# Designing a nanobody against a nitrite reductase small subunit

The target is the small subunit of assimilatory nitrite reductase (NAD(P)H) from Gammaproteobacteria: MAWTSVCKINDILPNAGAAALLGDTQVAIFRVQDQFFALSNRDPFSQANVLSRGIVGSLDGKLVVASPIYKQHFTLDGGQCLEDPDVSIPHYAVRVDGDAVQISLSAE

The starting nanobody is: QVQLVETGGGLVQPGGSLRLSCTASGYTAEYYSDNWVRQAPGKGLEWLSGILVDSGITYYVDSVKGRFTISRDNAKNTLYLQMNSLQPDDTAVYFCARKEPGGTGGGGYDYWGQGTQVTVSS

The site includes target residues Asp11 to Ala19, Val32 and Gln33, a loop and strand from Ser52 to Leu59, and nearby Leu63, Ala66, Pro68 and Lys71. The binder meets it with its framework and all three variable loops, CDR1 to CDR3. Numbering is sequential along each chain and follows no antibody scheme.

All structures here are predicted, and the outcomes are computed from them rather than measured. Each design is compared with the parent sequence, the best one so far.

## CDR2 and CDR3 around target Ile55

Design 1: What happens with S55I+P101M?

Result: The pair is computed to be favorable and joins the parent sequence. In CDR3, Pro101 touches target Ile55 and Pro68; the longer, flexible methionine keeps both and adds Gly54, Ala66 and Lys71. In CDR2, isoleucine rests against target Ser58 as serine did. Hydrogen bonds also appear from binder Lys99 to the target Gly54 backbone, and from the binder Gly103 backbone to target Arg53. Methionine may fill the surface better, but neither mutation can be credited alone.

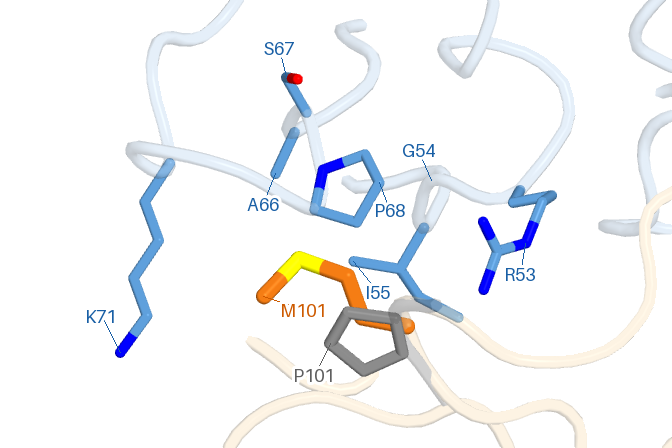
P101M near target Ile55, Ala66, Pro68 and Lys71, with the old side chain gray, the new one orange and target residues blue. Each close-up shows one of several predicted models, with close polar atoms joined by dashes; the text follows the consensus of the predictions, so the two can differ.

Design 2: How does V53F+K99E fare?

Result: This combination is expected to hurt greatly and is dropped. In the parent, binder Val53 (CDR2) and Lys99 (CDR3) both lie against target Ile55, and the lysine bonds to the target Gly54 backbone. The variant cannot be placed reliably on the target. Added bulk, reversed charge or both could be responsible.

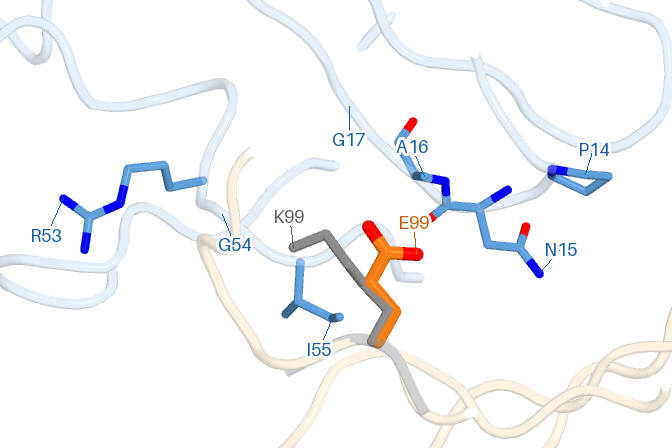
K99E near target Ala16, Gly54 and Ile55, with the variant overlaid on the parent's pose.

Design 3: What does M101F do in CDR3?

Result: It is computed to be strongly unfavorable, so methionine stays. Of methionine's target partners, Gly54, Ile55, Ala66, Pro68 and Lys71, phenylalanine retains only Pro68. Binder Lys99 also loses its hydrogen bond. A rigid ring may follow this surface less easily than a flexible chain.

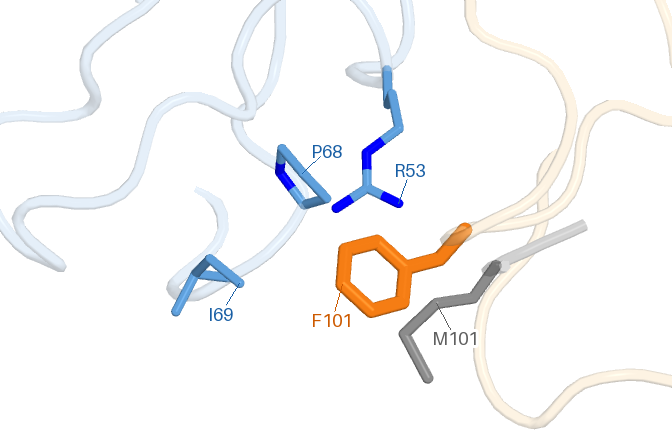
M101F near target Arg53, Pro68 and Ile69, with the parent overlaid on the new pose.

## The loops along the target backbone

Design 4: What follows from G107L, further along CDR3?

Result: Leucine is expected to hurt severely and is not kept. Binder Gly107 forms backbone-to-backbone hydrogen bonds with target Leu13 and Gly17, whereas the variant yields no dependable complex. Such a close approach between main chains probably leaves little room for a side chain.

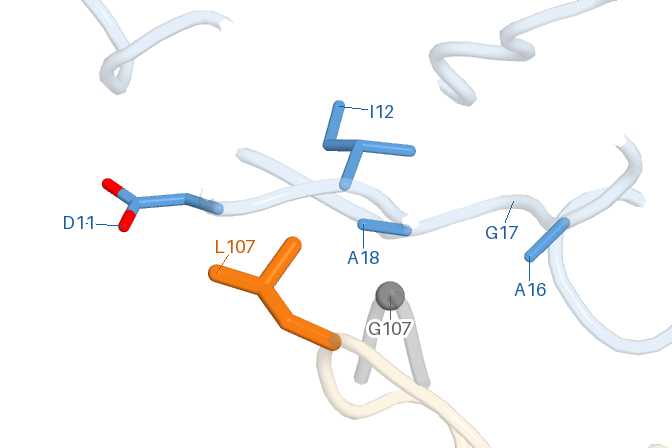
G107L beside target Ile12, Ala16 and Gly17.

Design 5: How does D54S in CDR2 compare?

Result: The mutation is computed to be unfavorable, and aspartate remains. Binder Asp54 only grazes target Gly57 and Ser58, and serine makes no consistent contact. Elsewhere, the bond from binder Lys99 to target Gly54 disappears. The local contacts explain little, so the effect may be indirect.

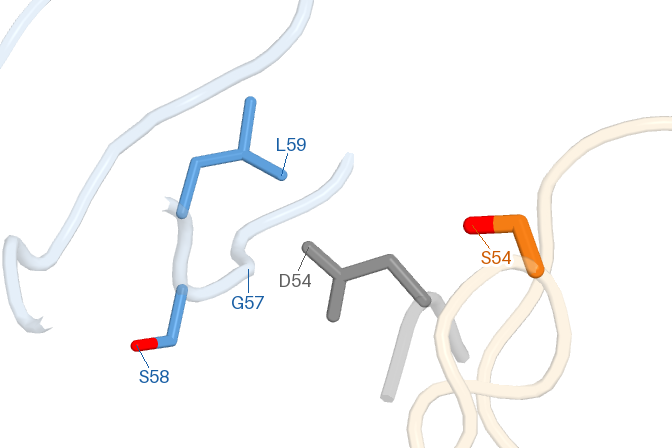
D54S beside target Gly57, Ser58 and Leu59.

Design 6: What is the effect of K99Q?

Result: It is computed to be highly unfavorable and is discarded. Lysine's contact with target Ile55 and bond to Gly54 give way to an uncertain binding arrangement. Glutamine can donate hydrogen bonds but is shorter and neutral, suggesting that reach or positive charge matters. The glutamate in design 2 also lacks both.

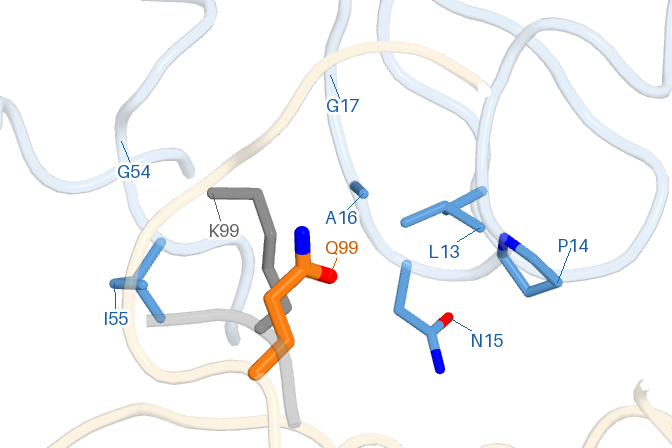
K99Q near target Ala16, Gly54 and Ile55.

Design 7: What about an aromatic ring in CDR3, with G107W?

Result: Tryptophan is expected to hurt badly, leaving the parent unchanged. No trustworthy placement emerges to replace glycine's pairing with target Leu13 and Gly17. As with leucine, crowding is a plausible cause.

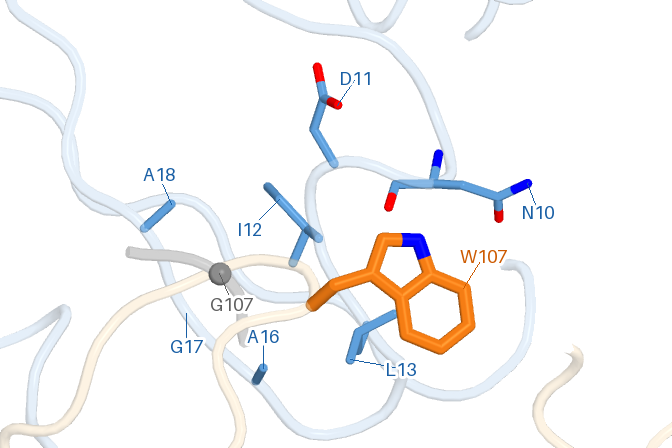
G107W near target Asp11, Leu13 and Gly17, overlaid on the parent's pose.

Design 8: And a single methyl group, with G107A?

Result: Alanine too is computed to be strongly unfavorable, so glycine stays. Even this small addition leaves the complex uncertain, and with it the bonds to target Leu13 and Gly17. The three substitutions suggest that the position needs either glycine's lack of a side chain or the unusual backbone angles it permits.

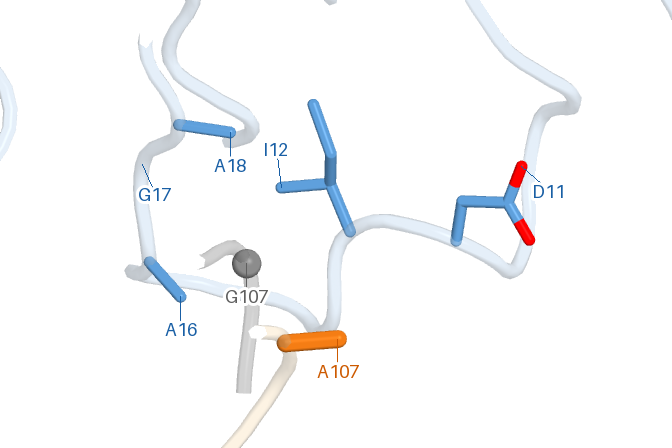
G107A beside target Ala16, Gly17 and Ala18.

Design 9: What does Y109L change?

Result: This CDR3 mutation is expected to hurt greatly and is set aside. Binder Tyr109 lies against target Leu13 and hydrogen-bonds to the Pro14 backbone; the leucine variant has no reliable placement. Leucine is hydrophobic but lacks both the ring and the hydroxyl, and either loss could matter.

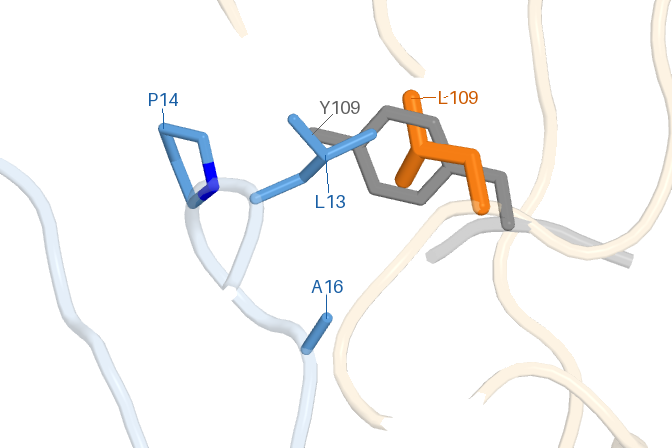
Y109L near target Leu13, Pro14 and Ala16, overlaid on the parent's pose.

Design 10: How does CDR3 respond to G102V?

Result: Valine is computed to be very unfavorable and is not adopted. The backbone of binder Gly102 hydrogen-bonds to target Arg53, including its main chain. With valine, no convincing complex is predicted. A branched side chain may restrict the loop shape that those bonds require.

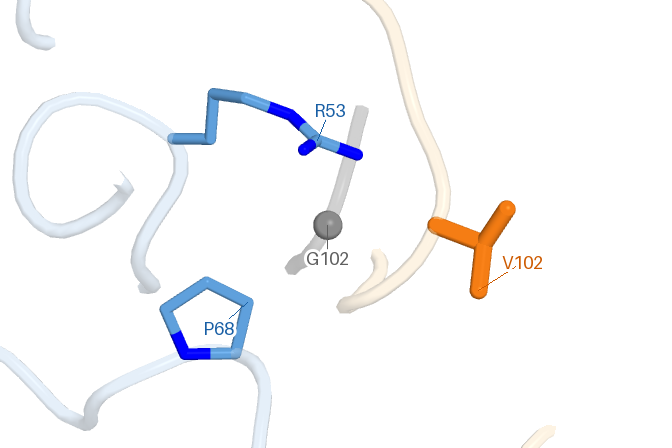
G102V beside target Arg53 and Pro68.

## The target Val56 strand and its surroundings

Design 11: What comes of L52T in CDR2?

Result: Threonine is expected to help and enters the parent sequence. Leucine's contacts with target Asn15 and Gly57 are exchanged for a hydrogen bond to the Val56 backbone. Binder Tyr31 gains contact with target Ala66, and binder Ile55 with target Ile55 and Gly57. The smaller, polar side chain may satisfy an exposed backbone group while letting its neighbors settle closer.

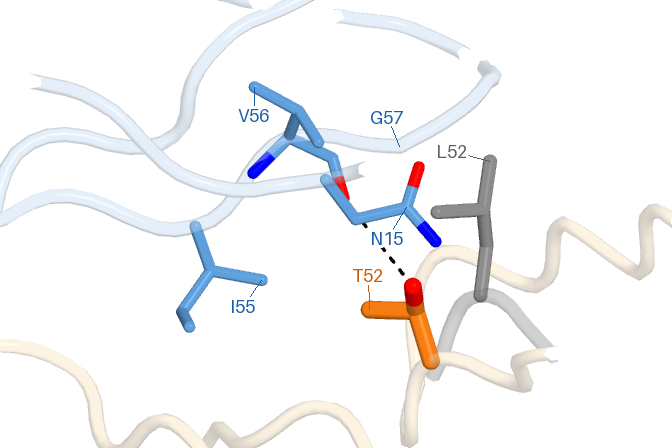
L52T beside target Asn15, Ile55, Val56 and Gly57.

Design 12: What do the CDR3 mutations G107M+Y109G do together?

Result: They are computed to be strongly unfavorable, and neither is kept. The parent's residues engage target Leu13, Pro14 and Gly17, while the variant cannot be positioned with confidence. Earlier designs show both positions to be sensitive, so either mutation might suffice.

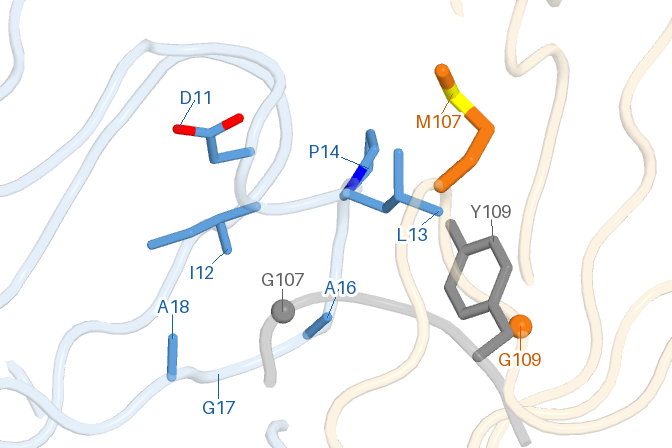
G107M+Y109G near target Leu13, Pro14 and Gly17, overlaid on the parent's pose.

Design 13: How does I57L+M101F fare?

Result: The pair is expected to hurt, so the parent stands. In CDR2, leucine keeps isoleucine's contact with target Gly57 but trades Val56 and Ser58 for Leu63. Phenylalanine this time retains methionine's target partners, Ile55, Ala66, Pro68 and Lys71, and adds Gly54 and Ser67. Broader contact need not mean a better fit, although the two mutations cannot be separated here.

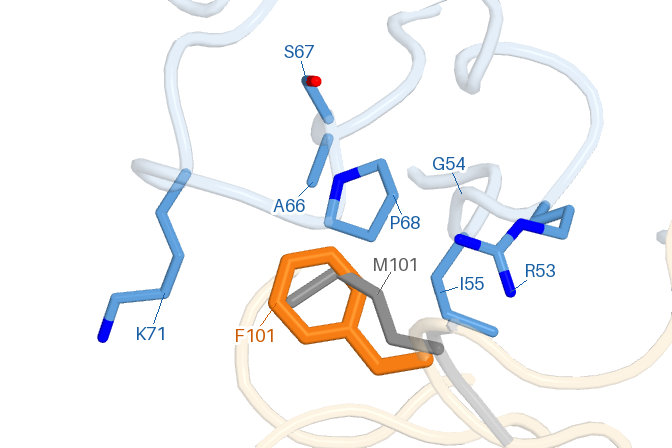
M101F among target Gly54, Ile55, Ala66, Ser67, Pro68 and Lys71.

## CDR1 and the patch at target Gln33

Design 14: What is the effect of Y59R in CDR2?

Result: It is computed to be about neutral and is not carried forward. Tyrosine rests on target Val32 and Gln33, whereas arginine only brushes these and Leu63. Binder Asn35 gains a hydrogen bond to target Asn15, and binder Trp47 reaches target Gln33, but the two chains' Ile55 residues lose contact. The gains and losses may cancel.

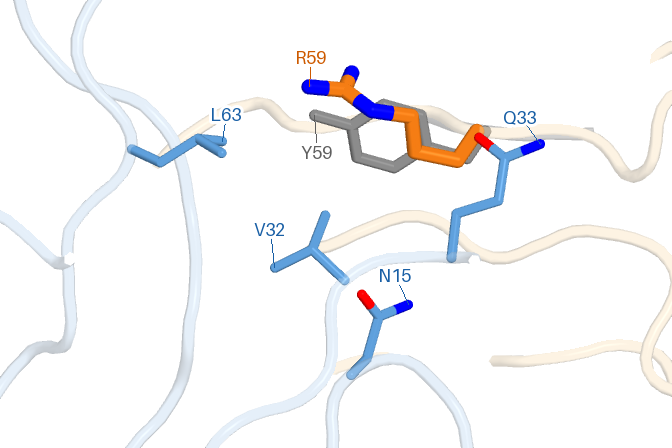
Y59R near target Asn15, Val32, Gln33 and Leu63.

Design 15: What happens with Y32H in CDR1?

Result: Histidine is expected to make little difference, and the parent keeps tyrosine. Either ring only skims target Ile55, which probably explains the indifference.

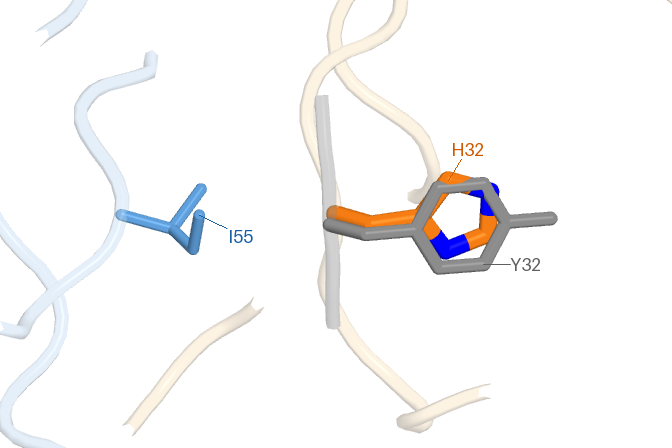
Y32H beside target Ile55.

Design 16: How does Y59T compare?

Result: The mutation is computed to be favorable and is kept. Threonine holds tyrosine's contact with target Gln33 and gives up Val32. As with arginine, binder Asn35 bonds to target Asn15 and the Ile55 residues part, so these shifts alone do not explain the gain. Here binder Ile57 also reaches target Leu63, perhaps because a compact neighbor leaves it room.

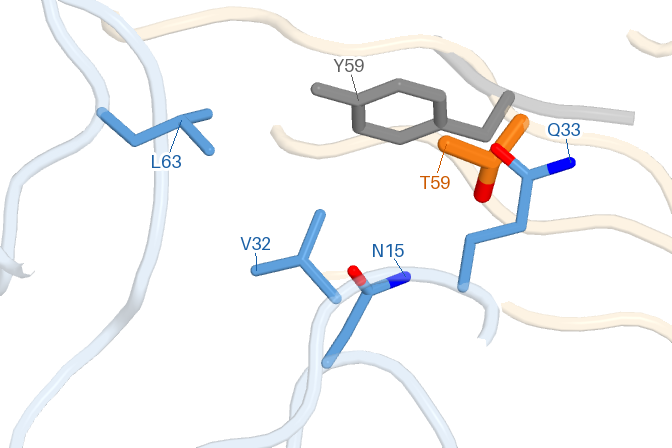
Y59T near target Asn15, Val32, Gln33 and Leu63.

## The whole interface

The best design, S55I+P101M+L52T+Y59T, has a confidently predicted interface and is computed to be far more favorable than the start: QVQLVETGGGLVQPGGSLRLSCTASGYTAEYYSDNWVRQAPGKGLEWLSGITVDIGITTYVDSVKGRFTISRDNAKNTLYLQMNSLQPDDTAVYFCARKEMGGTGGGGYDYWGQGTQVTVSS

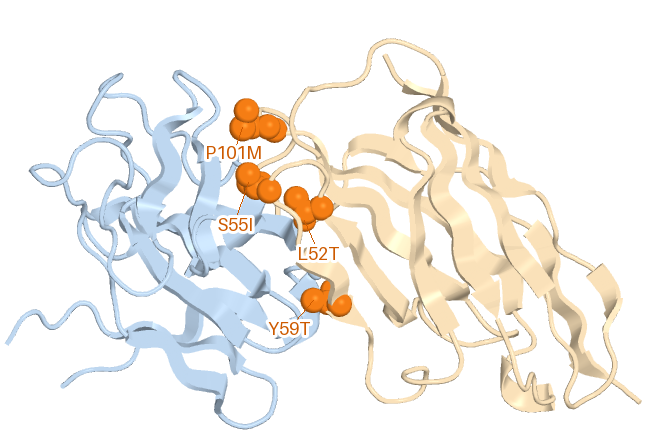
The final complex, with the target pale blue, the binder pale orange and the side chains that differ from the start as orange spheres.

The predictions favor a CDR3 that lies close along the target's backbone. That means glycine at binder positions 102 and 107, lysine at 99 to reach target Gly54, and tyrosine at 109 against target Leu13 and Pro14. At binder position 101, flexible methionine is preferred to phenylalanine for the patch around target Ile55 and Pro68.

In CDR2, they favor small, polar threonines at 52 and 59 and keeping Asp54. The isoleucines at binder positions 55 and 57 are supported only by paired mutations. Binder Glu30 forms a salt bridge with target Lys71, and binder Tyr31, Trp47 and Trp112 supply aromatic contacts, though none of these is tested.

The changes to avoid, for predicted binding, are adding side chains at binder positions 102 or 107, replacing Lys99 with a shorter neutral residue or probably an acidic one, removing the phenol ring of Tyr109, and placing phenylalanine at 101.